# Side-chain changes in a minibinder against a DUF3168 protein

The starting design is a helical minibinder of 78 residues, directed at a DUF3168 domain-containing protein from Hyphomicrobiales. Its first helix lies along the target's Asp30 to Pro35 segment. Its second crosses a strand surface bearing target Arg42 and Arg119, and its third reaches target Glu112 and Ser114. All structures and effects described here are computed, and none has been confirmed by experiment.

Target sequence: MTNLATRDAVKALVAALQSDTALGAFTITDRPARPSALPHIRVGPVSEEPWSTGTSNGAKLSVSLALTSRSGSFSLLVDAADAIAALLETPLTITAATSVVQRLTTTRFAHEPSGNLERATLSVALLIDLGDAP

Starting design: SSLSEKERIDYAYDFLVFIYDYAMNNGLANEPLVDAIDLAMLTLEPEMDKAFERVDKALNEKGVKLQDVYEEFKEERQ

In silico complex, binder last:
């Protein structure tokens, strides 16, 4: 388990989201963004814990996603959450690692009166295999 | 020095980005703090004081004072 596995997994998730045409309305980044980027998906933060088998090193990651749009676009966020769940049915391409499990584990929708925003907060579970110890 | 309104808003955005990097670099980043920074970025122009109040509250829950992070921000910009 290392910060490198987390960083590479986040990069892979961002790349997959950016390439998905169903999410084409969104600006997708791994950082907070200004209002000009709405509708926007923030990828992160990540919580990480180690896991291993007797023959494999790896990590369990929980990746937060925050989807934000202006009021009146709740269905956009619902459709995006469905697209993300579908996207996770295909293994992510992660540098020097294999994603063994990819699953959307929580979804929460809320209206934010400040800025007149709609938000969806999602969690993605990833189980990452870093390969055999020599 | 004296700053225009645009320059003050851009300065505040730069500080929010600095807070994000500070949190990531110091192992402080969690969902409540990053969410507060995220919302602060999105609501800064109409409600600057409220945006920073949210971030300050989330930092305080991690045992960090916004004022201390601001002093580091100023030092980095010199």
């Amino acid at each position: 388990m290392t910060n490198l596995a987390t960083r590479d997994a986040v990069k892979a998730l961002v790349a997959a989201l950016q390439s998905d045409t169903a999410l084409g309305a969104f600006t997708i980044t791994d950082r907070p963004a200004r209002p000009s980027a709405l509708p926007h998906i923030r990828v992160g933060p990540v919580s990480e814990e180690p896991w291993s088998t007797g023959t494999s090193n790896g990590a369990k990651l929980s990746v937060s996603l925050a989807l934000t749009s202006r009021s009146g676009s709740f269905s956009l966020l619902v459709d995006a959450a469905d697209a993300i769940a579908a996207l996770l049915e295909t293994p992510l391409t992660i540098t020097a690692a294999t994603s063994v499990v990819q699953r959307l584990t929580t979804t929460r929708f809320a209206h934010e009166p400040s800025g007149n925003l709609e938000r969806a907060t999602l969690s993605v579970a990833l189980l990452i295999d870093l390969g055999d110890a020599p | 020095s004296s700053l225009s309104e645009k320059e003050r808003i851009d300065y505040a955005y730069d500080f929010l980005v600095f807070i994000y990097d500070y949190a990531m670099n110091n192992g402080l980043a969690n969902e409540p703090l990053v969410d507060a920074i995220d919302l602060a970025m999105l609501t800064l122009e109409p409600e600057m004081d409220k945006a920073f109040e949210r971030v300050d509250k989330a930092l305080n829950e991690k045992g960090v004072k916004l004022q201390d992070v601001y002093e580091e921000f100023k030092e980095e910009r010199q």

Each variant is built from, and compared with, the best design so far, called the current lead.

## L39P

L39P leaves predicted affinity about the same and is not retained. Binder Leu39 rests against target Arg119, whereas proline only grazes target Glu112. The leucine contact appears dispensable, although a new salt bridge from binder Asp14 to target Arg34 may compensate.

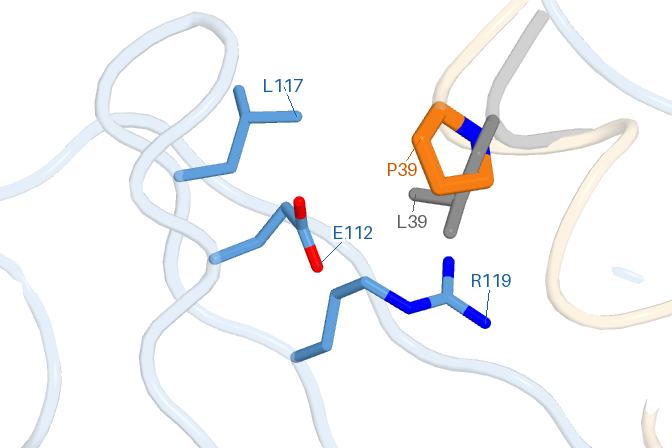
L39P beside target Glu112, Leu117 and Arg119, with the old side chain gray, the new one orange and target residues blue. In every panel, a dashed line is a polar contact in that particular model; only those that persist from model to model count as bonds in the text.

## Y20R and D38Q

Together, Y20R and D38Q are computed to be unfavorable. Binder Tyr20 hydrogen-bonds to the target's Asp30 backbone and lies against Arg31 and Pro32; arginine loses that bond and brings positive charge near Arg31. Binder Gln38 replaces salt bridges to target Arg42 and Arg119 with packing and a hydrogen bond to Arg42. Either mutation could hurt on so basic a surface.

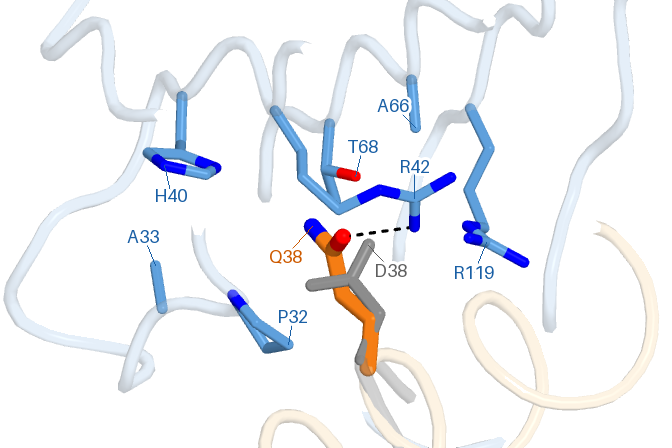
D38Q with target Pro32, Arg42 and Arg119.

## M41V

Predicted affinity is lower with M41V. Valine keeps methionine's contacts with target Pro32 and Ala33 and adds Arg34, but binder Tyr13 leaves target Pro35 and binder Tyr20 loses its hydrogen bond. The short, branched side chain may seat the helices differently.

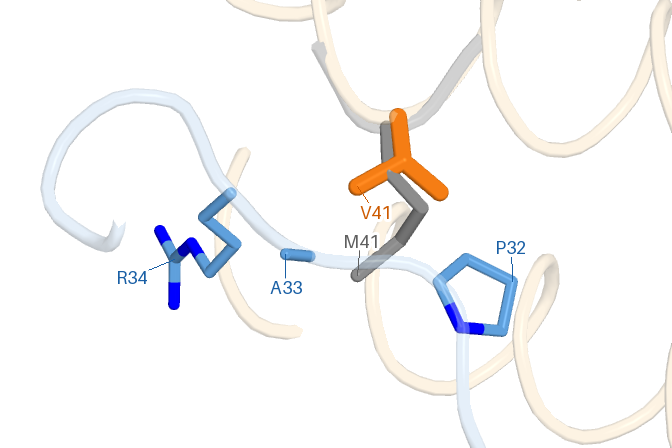
M41V with target Pro32, Ala33 and Arg34.

## P46E

P46E is computed to be favorable and gives the new lead. Binder Pro46, in the second helix, has no lasting target contact, while glutamate hydrogen-bonds to the backbone of target Gly115. That bond, perhaps with relief of proline's strain on the helix, seems to outweigh a lost hydrogen bond between binder Arg54 and target Ser114.

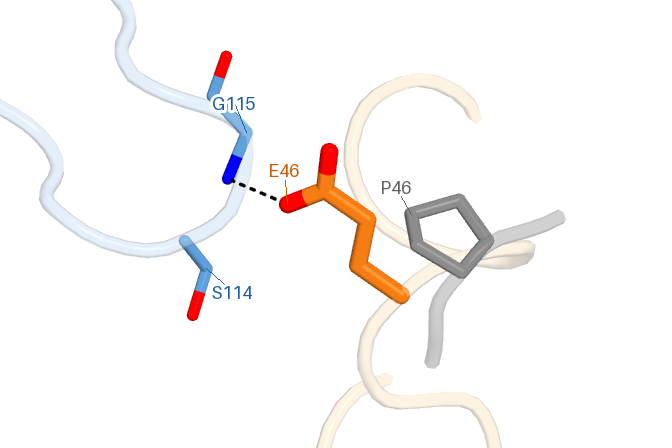
P46E with target Ser114 and Gly115.

## N60D

N60D makes no appreciable difference to predicted affinity and is set aside. Neither side chain at this third-helix position engages the target, so the added charge has no evident partner.

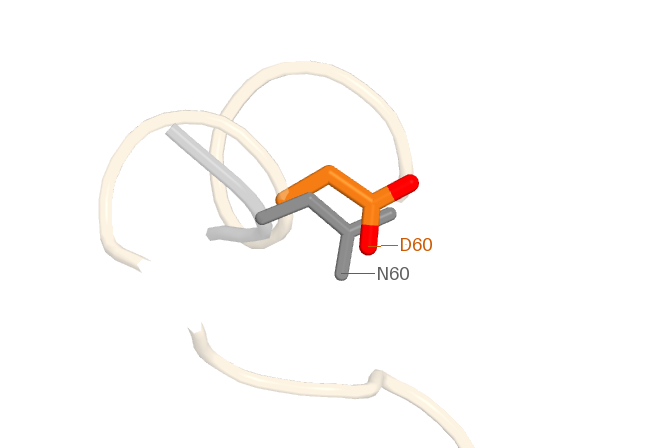
N60D, with no target residue near enough to draw.

## D10I, Y20H and I37V

The variant combining D10I, Y20H and I37V has lower predicted affinity. Binder His20 preserves the tyrosine's contacts and Val37 still meets target Pro32, but Ile10 cannot replace aspartate's salt bridge to target Arg34. Binder Arg54 also loses its bridge to target Glu112. These lost charge pairs are plausible causes, though no mutation is tested alone.

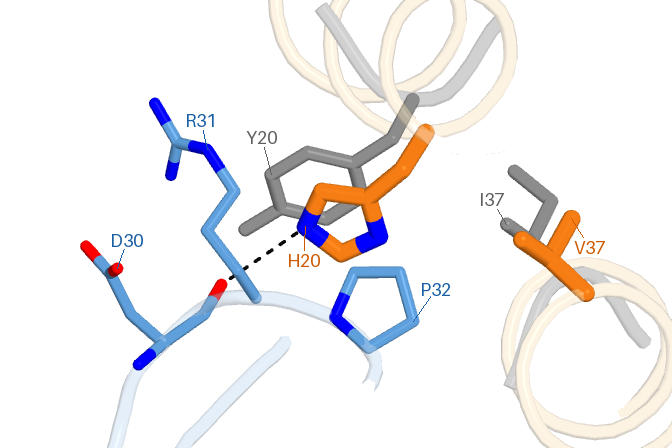
Y20H and I37V with target Asp30, Arg31 and Pro32.

## E31D, L39R and M41E

E31D, L39R and M41E together are computed to be strongly unfavorable, and the binder can no longer be placed reliably. In the current lead, binder Glu31 only skims the target, Leu39 meets target Arg119, and Met41 covers target Pro32 to Arg34. Charging those two hydrophobic positions could bring repulsion and a cost in shedding water, but this is conjecture.

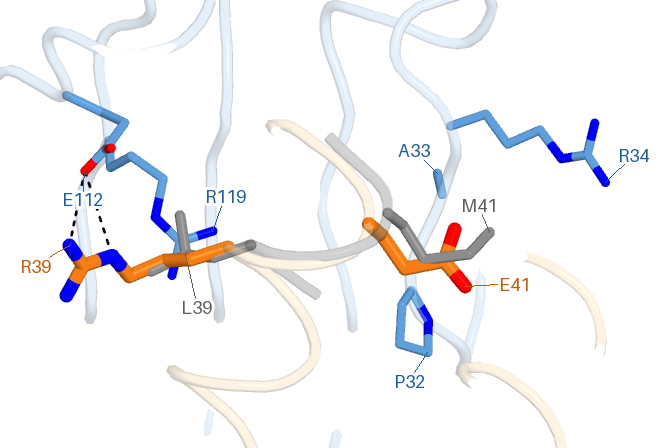
M41E and L39R with target Pro32, Ala33, Arg34, Glu112 and Arg119.

## M41I and E47G

Predicted affinity is far lower with M41I and E47G, and the binding mode is again uncertain. Glycine removes the side chain of binder Glu47, which hydrogen-bonds to target Ser114, and may loosen its loop. Isoleucine, branched like valine, may fit poorly against target Pro32 and Ala33. The two effects cannot be separated.

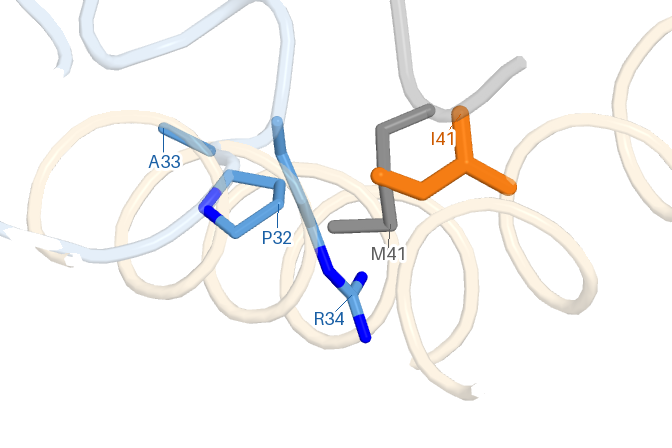
M41I, laid onto the earlier design's pose, with target Pro32, Ala33 and Arg34.

## M41Y

M41Y is computed to be unfavorable. Tyrosine still touches target Pro32 and Ala33 but gives up Arg34, and binder Tyr13 loses target Pro35. Since both a smaller and a larger residue fall short, the site probably suits methionine's slender, flexible chain.

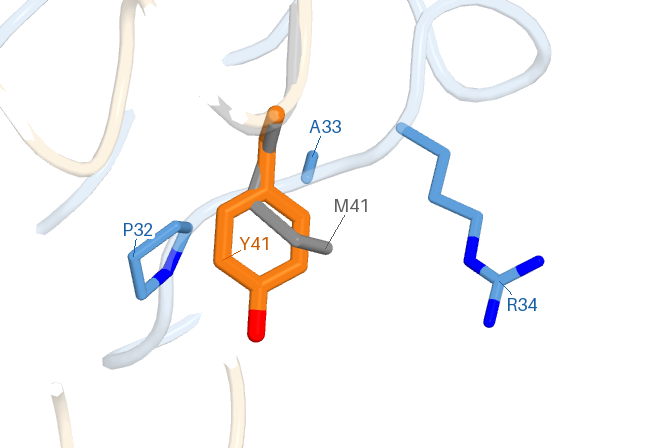
M41Y with target Pro32, Ala33 and Arg34.

## D10E, D21I and D35E

With D10E, D21I and D35E, predicted affinity is higher, and this variant becomes the current lead. Binder Glu10 keeps the salt bridge to target Arg34. Binder Ile21 trades a bridge to target Arg31 for a light touch, and Glu35 abandons bridges to target Arg42 and Arg119, merely brushing Arg108. Binder Tyr20 and Asp38 gain packing against target Arg42 and Arg119, respectively, but the contacts do not clearly explain the improvement.

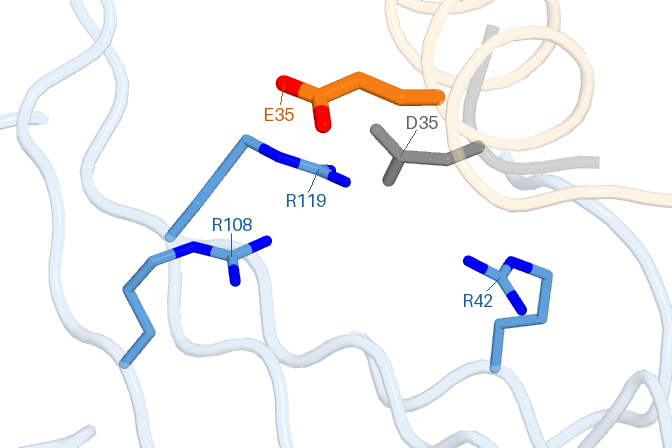
D35E with target Arg42, Arg108 and Arg119.

## D38N

D38N lowers predicted affinity. Binder Asp38 forms salt bridges with target Arg42 and Arg119, which the similarly sized but neutral asparagine hardly contacts. This points to a need for negative charge here, even though binder Glu35 picks up a bridge to target Arg119.

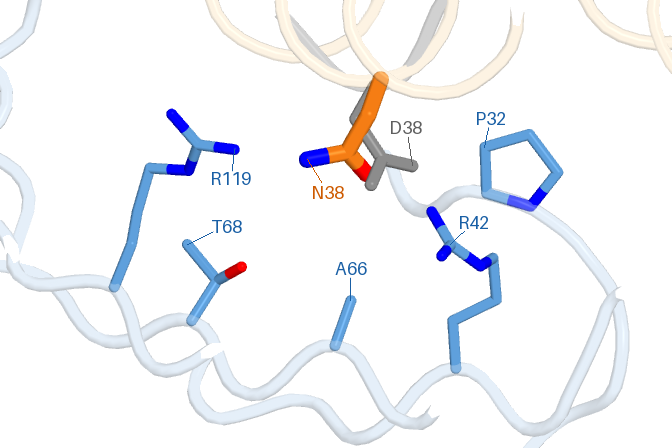
D38N with target Pro32, Arg42 and Arg119.

## Y22W and L39I

The pair Y22W and L39I is computed to be favorable and is carried forward. Neither aromatic residue at binder position 22 holds a target contact, and Ile39 sits against target Glu112 as leucine does in the preceding lead. Contact with target Arg34 passes from binder Met41 to Leu42. Subtle repacking may be responsible, but neither mutation can be credited individually.

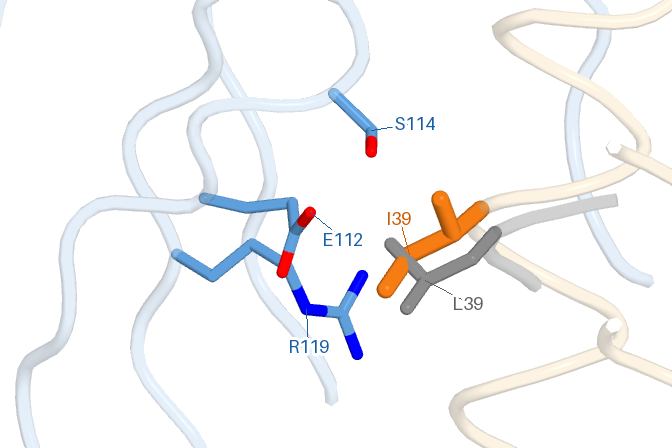
L39I with target Glu112, Ser114 and Arg119.

## K6E

Predicted affinity is essentially unchanged by K6E, so the current lead stands. This first-helix position makes no persistent target contact with either charge, which probably explains the indifference.

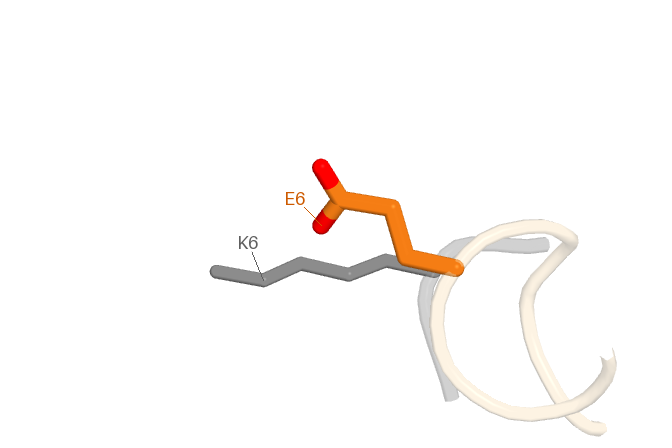
K6E, with no target residue within drawing range.

## V17E, Y20F and D38E

V17E, Y20F and D38E are computed to be neutral overall and are not kept. Where binder Val17 grazes target Arg31, glutamate forms a salt bridge with Arg34. Binder Glu38 preserves the bridges to target Arg42 and Arg119 and adds a hydrogen bond to the Ala33 backbone. However, binder Phe20 keeps only target Arg31 and Pro32, and binder Tyr20, Met24 and Ala29 had all covered target Pro45, contacts now lost. Gains and losses may cancel.

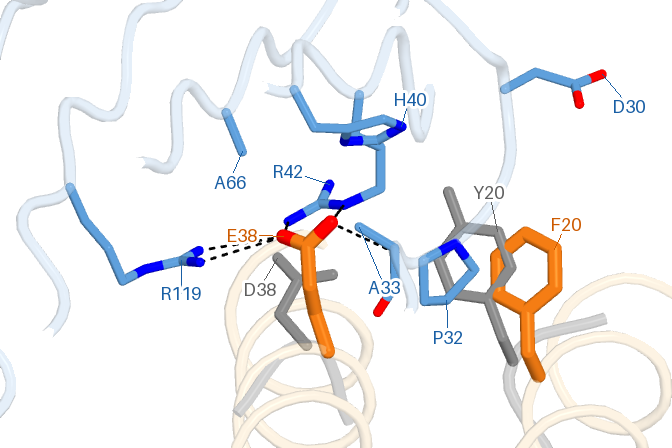
D38E and Y20F with target Pro32, Ala33, Arg42 and Arg119.

## N30D

N30D yields about the same predicted affinity and is not adopted. This binder loop position stays clear of the target as either residue. A new bridge from binder Glu35 to target Arg119 brings no evident benefit.

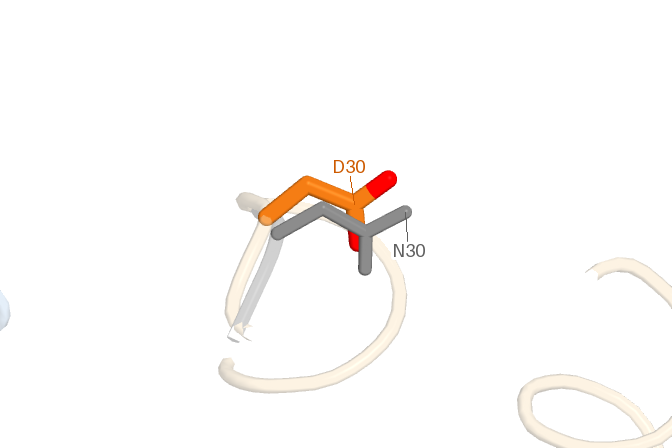
N30D, with no target residue close enough to show.

## D38Q

On its own, D38Q is computed to be unfavorable. Binder Gln38 meets target Pro32 and hydrogen-bonds to the Ala33 backbone, but forfeits the salt bridges to Arg42 and Arg119. Glutamate makes the same backbone bond while keeping those bridges, so charge seems to matter more than length.

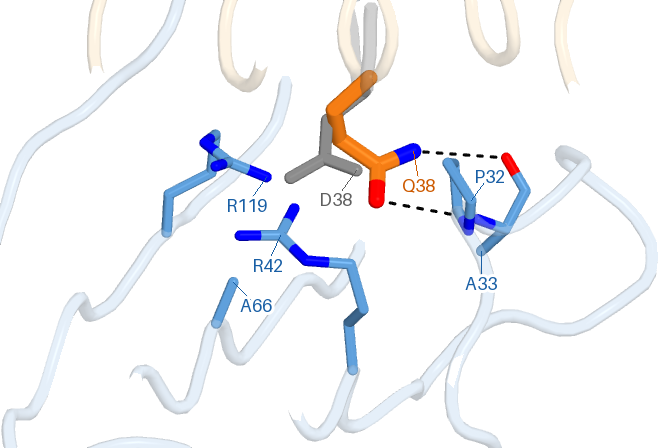
D38Q with target Pro32, Ala33, Arg42 and Arg119.

## The final design

The best design carries D10E, D21I, Y22W, D35E, L39I and P46E. Its predicted affinity is far higher than that of the starting design, and its interface is modelled with confidence. The hydrogen bond from binder Glu46 to target Gly115 is not among its steady contacts, which leaves the reason for that mutation's benefit open.

Final design: SSLSEKERIEYAYDFLVFIYIWAMNNGLANEPLVEAIDIAMLTLEEEMDKAFERVDKALNEKGVKLQDVYEEFKEERQ

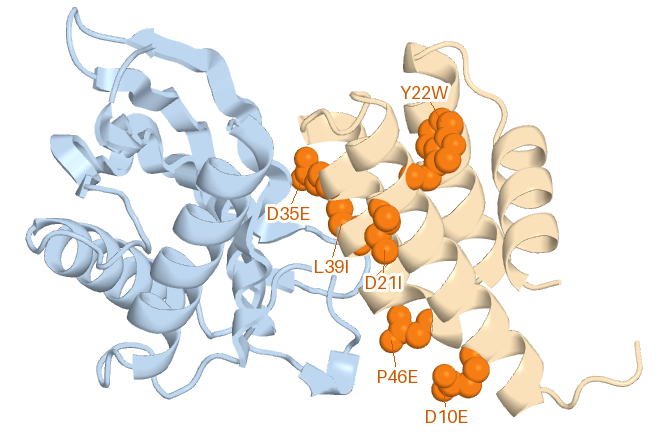
The final complex, with the target pale blue, the binder pale orange and the mutated side chains as orange spheres.

## What the target asks of a binder

The predictions favor an acidic residue at binder position 38, paired with target Arg42 and Arg119, and methionine at 41, over target Pro32 and Ala33. Around these, binder Tyr20, Met24, Val34, Ile37 and Leu42 supply aromatic and aliphatic cover for target Pro32, Pro35, Pro45 and Leu117. Binder Glu10 and Arg54 complement target Arg34 and Glu112, although neither is tested alone. Glutamate is preferred to proline at binder position 46.

The predictions argue against neutral amides at binder position 38 and against valine or tyrosine at 41. Combinations that put charges at 39 and 41, or isoleucine at 41 with glycine at 47, fare worst. Extra acidic residues at 6, 30 or 60 offer nothing, and the bridges from 21 and 35 can be given up: negative charge appears useful only where it is well placed.